Antibody Fv variants against a tetratricopeptide repeat protein from Cystobacterineae

Target sequence: MSLRKDFIERAIEQFVAAIASILRARKEKRYGDARALIRETALSVLGMEYGTLTLADAESTSRLLGTHARVRMLARLVREDGELMREQGDPLTADSRFLLALELYLEAVSLGLNPDTEDATAIAELRGVTDPAALSERHQRMLAQA

Starting Fv, each chain numbered sequentially: VH: QVQLQESGPGLVKPSETLSLTCTVSGFSISRANNHWVRQAPGKGLEWLGVIFPSGLTQYNTPFTSRLTISVDTSKNQFSLKLSSVTAADTAVYYCARGIDGAFDHWGQGTLVTVSS VL: EIVLTQSPDFQSVTPKEKVTITCRASQSVEDDLHWYQQKPDQSPKLLIKHASTLVSGIPSRFSGSGSGTDFTLTINSLEAEDAATYYCQQGLNGKSTFGQGTKLEIK

Co-folded model of the target and the binder:
């Protein structure tokens, strides 16, 4: 197996394991542990601090990450962060995270992501909890075209 | 009940690799953050690093080039390797379970002496 | 790196007196600050988690307070068995640091 293929497979495995661990920590109400895993996963897999990735708008962050695979990974982490905030009784932060996650999924699609069943389910759920008027004009147009 | 126990050689020669294993019972290492902490004789506690349930690690900055923490889920064990040791690495080494940032269970500690 | 500074380094105290130990963080650790007791030749023991939550089995004379950067461990009515070294520890975002320790002795 080539060194490049080994690296890609390990990054994918690392992300999948991280998501499983985040979900387990949230289920067990270990919210501090889930939060730490989100931040470490962003740094380890995407090479950037989670706080930096979530301060910028989705379009700018999408350009910085460069590929639909990396944008999709961030969208998933931000969605999980929103779930943590909602369960901890912080609906304003949760709504902000859900909005950003939806915008990141839309950016991933614009970069060429072919949504699988999980992606389509996530987008549908995020649409259900997000006010369309809160999206940027760019993302409102993307959503209207879908 | 939750128990952690350190094991490994108590004497290591300078420039060699210190290797310790923490054997855990009463919980799955997949359900907690698993830490290593050390304490030099007469000194305070020093955090070394953590392995998350995902397999990701974080290390204290001075140790990033020398420290490896790993896990064997089939044995419910996690391990420490510290390369290129010197006398400054002589310490009692503890493994500890981390839950939401707090270390709620500790091993008994094992003294490792670095001496030629 | 988040640095935790404890005060005092050492305190000699009379039984039944109130003891206060402080921990100052170089930047906010929110409530992710925890307190440990360590007696000679023993492992540390968690007393207080998340600034103020008393761990099950720890005597009620121990209490913690604070948030952000300034934290306090209080021992009301000190007992002889409380002679030990006390450490604060932060666990923010999965990393950790310890304070330098505070040694309490009985007069």
């Amino acid at each position: 197996m080539s060194l490049r293929k080994d690296f890609i497979e390990r990054a994918i495995e690392q992300f999948v394991a991280a998501i499983a661990s985040i979900l387990r920590a949230r289920k067990e109400k270990r919210y501090g542990d889930a939060r730490a895993l989100i931040r470490e996963t962003a740094l380890s897999v995407l090479g950037m601090e989670y706080g930096t990735l979530t301060l910028a708008d989705a379009e700018s962050t999408s350009r910085l990450l460069g590929t639909h695979a990396r944008v999709r990974m961030l969208a998933r982490l931000v969605r999980e962060d929103g779930e943590l905030m909602r369960e901890q009784g912080d609906p304003l932060t949760a709504d902000s995270r859900f909005l950003l996650a939806l915008e990141l999924y839309l950016e991933a699609v614009s970069l060429g992501l072919n949504p699988d069943t999980e992606d389509a389910t996530a987008i549908a759920e995020l649409r259900g909890v997000t006010d369309p008027a809160a999206l940027s004009e760019r993302h409102q147009r993307m959503l209207a075209q879908a | 009940q939750v128990q952690l126990q350190e094991s490994g050689p108590g004497l290591v020669k300078p420039s060699e690799t210190l290797s310790l294993t923490c054997t855990v019972s009463g919980f799955s290492i997949s359900r907690a953050n698993n830490h290593w902490v050390r304490q030099a004789p007469g000194k305070g506690l020093e955090w070394l690093g953590v392995i998350f349930p995902s397999g990701l690690t974080q290390y204290n900055t001075p140790f990033t080039s020398r420290l490896t923490i790993s896990v064997d889920t089939s044995k419910n064990q996690f391990s420490l390797k510290l390369s290129s040791v010197t006398a400054a690495d002589t310490a009692v080494y503890y493994c500890a379970r981390g839950i939401d940032g707090a270390f709620d269970h500790w091993g008994q500690g094992t003294l490792v002496t670095v001496s030629s | 790196e988040i640095v935790l500074t404890q005060s005092p380094d050492f305190q000699s105290v009379t039984p039944k007196e109130k003891v206060t130990i402080t921990c100052r963080a170089s930047q906010s650790v929110e409530d992710d600050l925890h307190w440990y007791q360590q007696k000679p030749d023993q492992s540390p023991k968690l007393l207080i988690k998340h600034a103020s939550t008393l761990v099950s089995g720890i005597p009620s004379r121990f209490s913690g307070s604070g948030s952000g950067t300034d934290f306090t461990l209080t021992i009301n009515s000190l007992e002889a068995e409380d002679a030990a070294t006390y450490y604060c520890q932060q666990g923010l975002n999965g990393k950790s640091t310890f304070g330098q320790g505070t040694k309490l002795e009985i007069k």

All structures and binding changes here are computed predictions, not laboratory measurements.

Candidate 1. The predicted verdict on heavy Phe52Asn with heavy Asp100Arg is greatly reduced binding. In the starting design, heavy Phe52 rests against target Leu37 and Glu40, while heavy Asp100 lies against target Arg30 and hydrogen-bonds to the backbone of target Gly32 and Asp33. The variant cannot be placed reliably, so its contacts are unknown, but it probably loses both a hydrophobic contact and a backbone anchor.

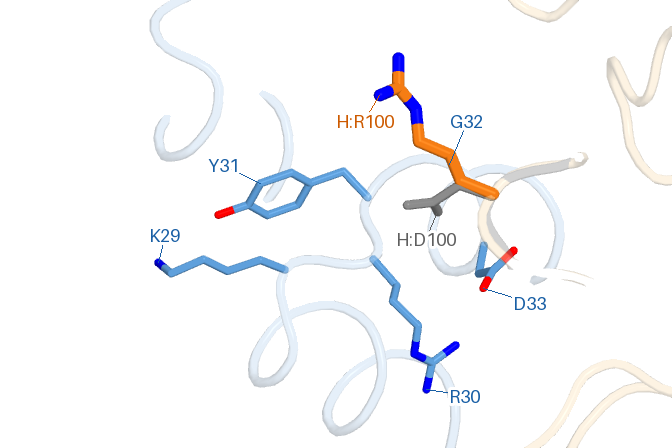
Heavy Asp100Arg laid onto the earlier pose beside target Lys29 to Asp33, with the old side chain gray, the new one orange and target residues blue. The close-ups each come from a single predicted structure, whose polar contacts are dashed; the text goes by what most predictions agree on, which may be fewer bonds.

Candidate 2. According to the prediction, the variant with heavy Arg31Tyr and heavy Ile99Tyr binds far worse than the starting design. Heavy Arg31 lies along target Arg24, forms a salt bridge with target Glu28 and makes a backbone hydrogen bond to target Arg30, which heavy Ile99 also contacts. No dependable pose emerges for the tyrosines. Losing the salt bridge or crowding target Arg30 could be responsible.

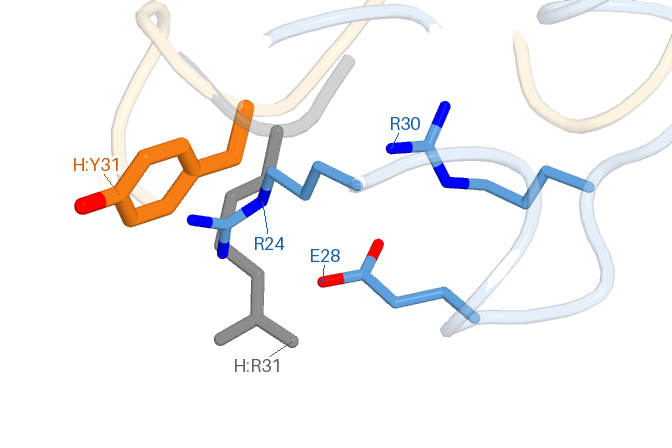
Heavy Arg31Tyr with target Arg24, Glu28 and Arg30.

Candidate 3. Comment on heavy Asp100Asn with light Asn93Ile: seems to hurt predicted binding badly. The heavy mutation keeps the shape but removes the charge facing the backbone of target Gly32 and Asp33. The light mutation puts a hydrocarbon where asparagine meets target Arg39. Either could be a poor match for these polar surroundings, though the pose is too uncertain to tell.

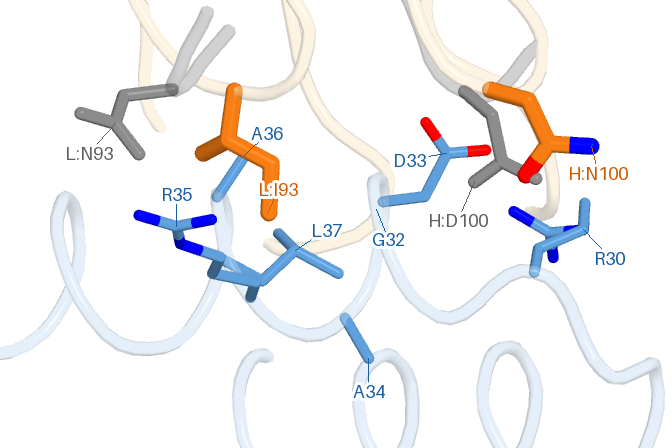
Heavy Asp100Asn and light Asn93Ile laid onto the earlier pose, with target Arg30 and Gly32 to Leu37.

Candidate 4. The computed verdict on heavy Phe52Tyr with light Asn93Gly is much weaker binding, leaving the start as the best design so far. Tyrosine adds a hydroxyl to the ring that meets target Leu37 and Glu40, and glycine removes the side chain touching target Arg39. The hydroxyl may not fit, or glycine may loosen the loop; without a reliable pose, both remain guesses.

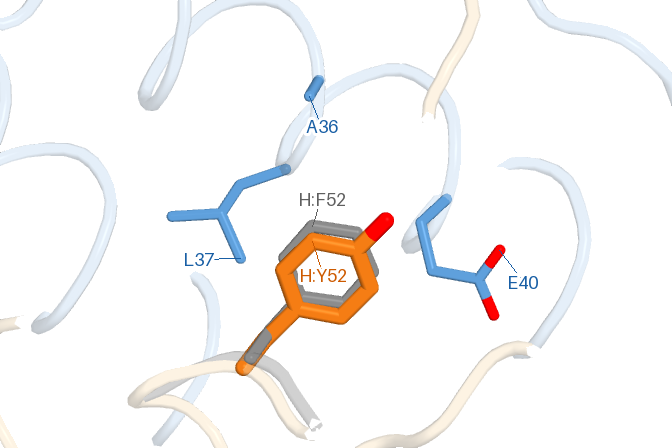
Heavy Phe52Tyr laid onto the earlier pose, with target Ala36, Leu37 and Glu40.

Candidate 5. According to the prediction, heavy Arg31Asp with heavy Gln58Thr binds better than the starting design. Heavy Asp31 gives up arginine's contacts for a salt bridge with target Arg24, although it sits near the like charge of target Glu28. Heavy Thr58 keeps a hydrogen bond to target Glu40 with a shorter side chain, which may cost less to hold still. Neither mutation can be credited alone, and both are carried forward.

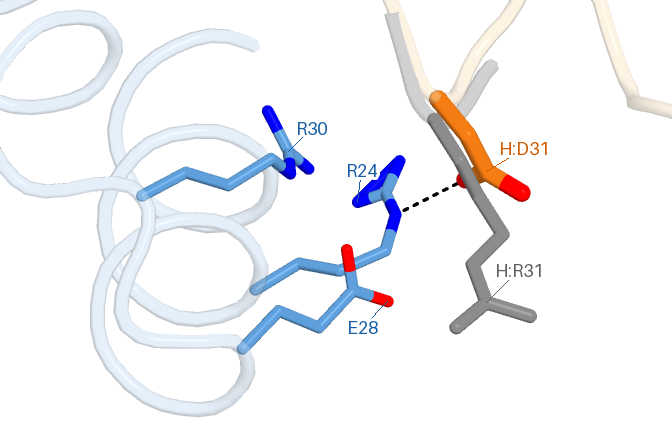
Heavy Arg31Asp with target Arg24, Glu28 and Arg30.

Candidate 6. Comment on heavy Thr58Arg with heavy Ile99His: seems to hurt modelled binding severely relative to candidate 5. Heavy Arg58 turns the hydrogen bond with target Glu40 into a salt bridge, and heavy His99 touches target Arg30 as isoleucine does. These contacts do not explain the loss. Both mutations are dropped.

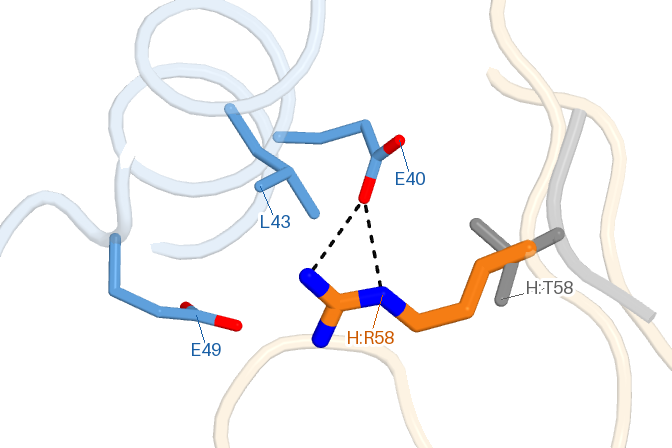
Heavy Thr58Arg with target Glu40, Leu43 and Glu49.

Candidate 7. The predicted verdict on heavy Asp31Arg with heavy Asn33Phe is improved binding over candidate 5. Heavy Phe33 trades a hydrogen bond to target Asp33 for packing across target Asp33, Ala36 and Leu37. The restored heavy Arg31 lies against target Arg24, replacing a salt bridge with like charges. Elsewhere, heavy Phe52 gains contact with target Ala36, and light Asn93 eases away from target Arg39. Covering the helix's hydrophobic patch plausibly drives the gain, though it is not tested alone. This becomes the best design so far.

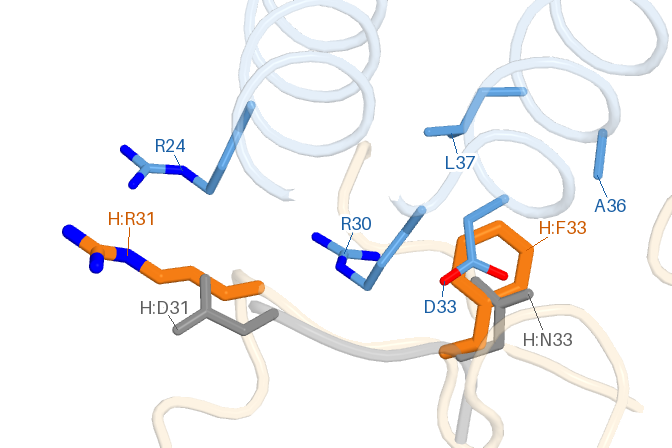
Heavy Asp31Arg and heavy Asn33Phe with target Arg24, Arg30, Asp33, Ala36 and Leu37.

Candidate 8. The variant with heavy Phe33Lys and heavy Asp100Trp is predicted to bind far worse than candidate 7. The pose changes: heavy Lys33 forms a salt bridge with target Glu40 instead of covering target Ala36 and Leu37, and heavy Trp100 leans on target Asp33 without aspartate's hydrogen bonds. The new contacts apparently cannot make up for those lost.

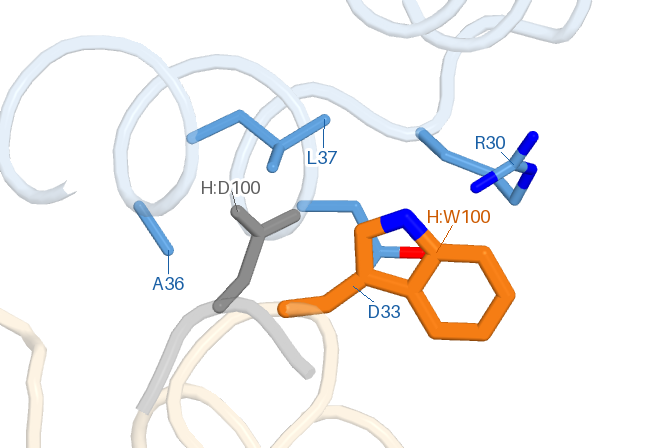
Heavy Asp100Trp, the old binder laid onto the new pose, with target Arg30, Asp33, Ala36 and Leu37.

Candidate 9. Comment on heavy Phe33Ala with heavy Asp100Arg: seems to weaken predicted binding greatly, so candidate 7 stays. The variant's placement is uncertain. Alanine is probably too small to cover target Ala36 and Leu37, while arginine cannot accept hydrogen bonds as aspartate does and would bring positive charge near target Arg30.

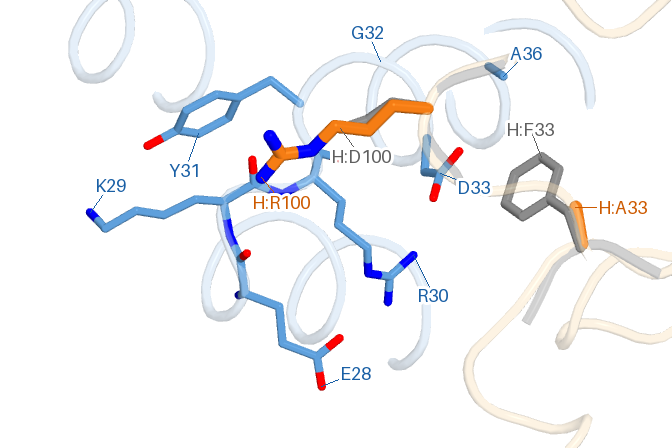
Heavy Asp100Arg and heavy Phe33Ala laid onto the earlier pose, with target Glu28 to Asp33 and Ala36.

Candidate 10. The computed verdict on light Asn93Phe with light Gly94Trp is reduced binding relative to candidate 7. The original residues only graze the target, whereas light Phe93 lies against target Arg35 and Arg39 and light Trp94 hydrogen-bonds to target Asp33. Heavy Pro53 gains contact with target Ser21, but heavy Phe33 loses target Ala36. The bulky rings may disturb the heavy chain's fit, and neither is kept.

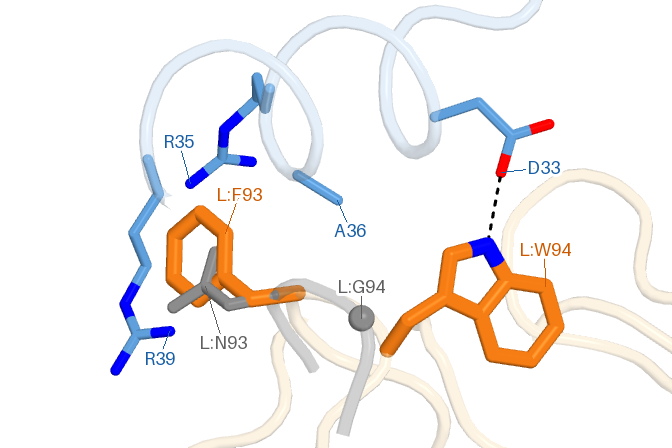
Light Asn93Phe and light Gly94Trp with target Asp33, Arg35, Ala36 and Arg39.

Candidate 11. According to the prediction, heavy Pro53Ser with light Asn93Asp binds better than candidate 7. Light Asp93 turns a marginal contact into a salt bridge with target Arg35, which also pairs with light Glu30. Heavy Ser53, like proline, only brushes target Ser21 and Leu37, and heavy Phe52 loses its contact with target Ala36. The added charge pair is the likelier cause, though serine could act through loop shape. Both mutations join the best design so far.

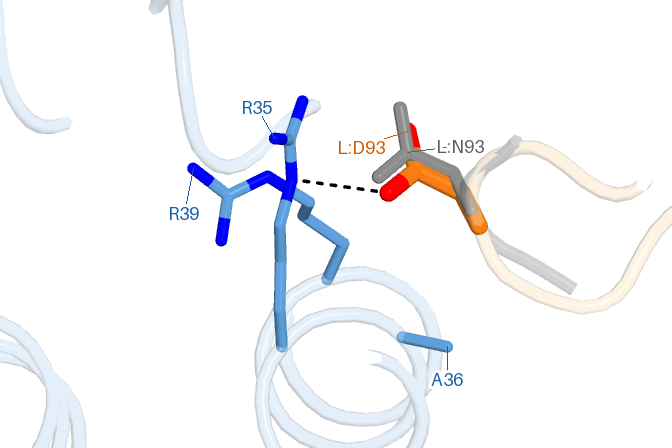
Light Asn93Asp with target Arg35, Ala36 and Arg39.

Candidate 12. Comment on heavy Arg31Leu with heavy Phe33Tyr: seems to cut predicted binding sharply against candidate 11. No trustworthy pose is available. Leucine cannot keep arginine's salt bridge with target Glu28, and tyrosine may force a hydroxyl into the close fit against target Asp33, Ala36 and Leu37.

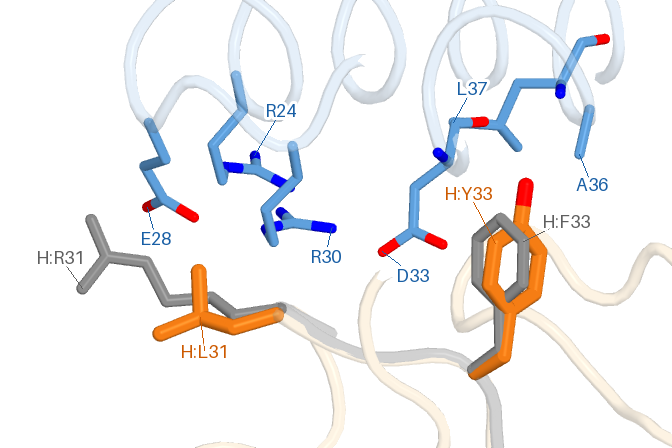
Heavy Arg31Leu and heavy Phe33Tyr laid onto the earlier pose, with target Arg24, Glu28, Arg30, Asp33, Ala36 and Leu37.

Candidate 13. The predicted verdict on heavy Arg31Asp with light Glu30Asp is essentially unchanged binding. Heavy position 31 switches its salt bridge from target Glu28 to target Arg24, while the shorter light Asp30 no longer holds target Arg35. The effects may both be small or may cancel. Candidate 11 remains the best design so far.

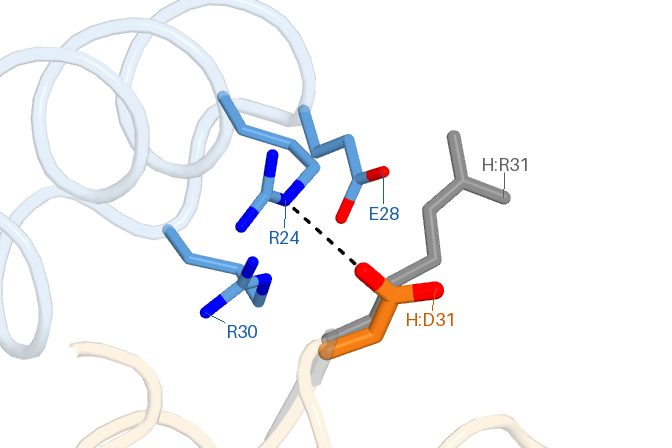
Heavy Arg31Asp beside target Arg24, Glu28 and Arg30.

Candidate 14. The variant with heavy Phe52Asn and heavy Ile99Thr is predicted to bind far worse than candidate 11. The modelled antibody moves to another surface, where heavy Asn52 hydrogen-bonds to target Asp95, Ser96 and the Leu92 backbone, and heavy Thr99 touches target Gly51. This suggests that nonpolar packing against target Leu37, Glu40 or Arg30 helps hold the original site.

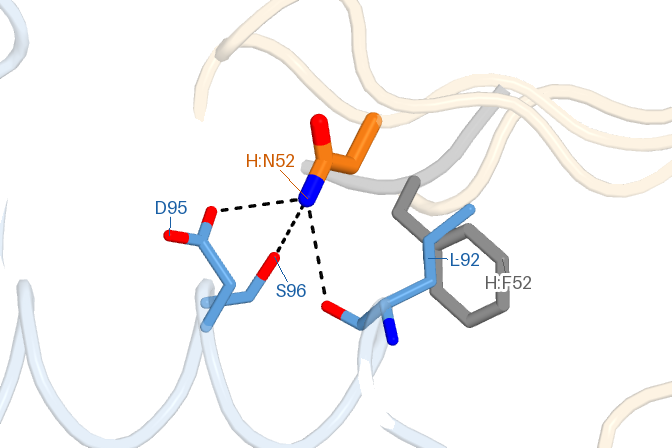
Heavy Phe52Asn, the old binder laid onto the new pose, with target Leu92, Asp95 and Ser96.

The best design overall is candidate 11, carrying heavy Asn33Phe, Pro53Ser and Gln58Thr and light Asn93Asp. It is predicted to bind far better than the start, with a confidently modelled interface.

Final sequence: VH: QVQLQESGPGLVKPSETLSLTCTVSGFSISRAFNHWVRQAPGKGLEWLGVIFSSGLTTYNTPFTSRLTISVDTSKNQFSLKLSSVTAADTAVYYCARGIDGAFDHWGQGTLVTVSS VL: EIVLTQSPDFQSVTPKEKVTITCRASQSVEDDLHWYQQKPDQSPKLLIKHASTLVSGIPSRFSGSGSGTDFTLTINSLEAEDAATYYCQQGLDGKSTFGQGTKLEIK

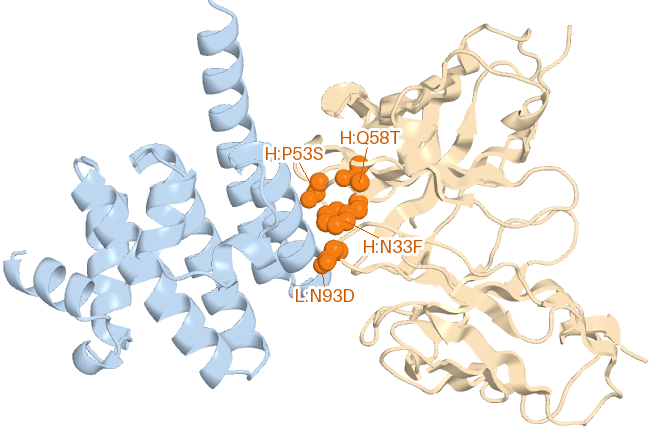
The whole final complex, target pale blue and binder pale orange, with side chains that differ from the start as orange spheres.

The predictions favor a hydrophobic center with polar anchors around it, although paired mutations leave each position's role an inference. Phenylalanines at heavy 33 and 52 cover the target helix around Ala36 and Leu37. Heavy Ile99 supplies nonpolar contact with target Arg30, heavy Asp100 holds the backbone of target Gly32 and Asp33, and the small, polar heavy Thr58 hydrogen-bonds to target Glu40. Acidic light Glu30 and Asp93 pair with target Arg35. Heavy 31 accommodates arginine or aspartate, each finding an opposite charge. Heavy Ser54 and Leu56 also contact the target but are untested.

The predictions disfavor variants that replace heavy Asp100 or Ile99, exchange either phenylalanine even for tyrosine, or put large rings at light 93 and 94. An added salt bridge or hydrogen bond does not by itself ensure better predicted binding.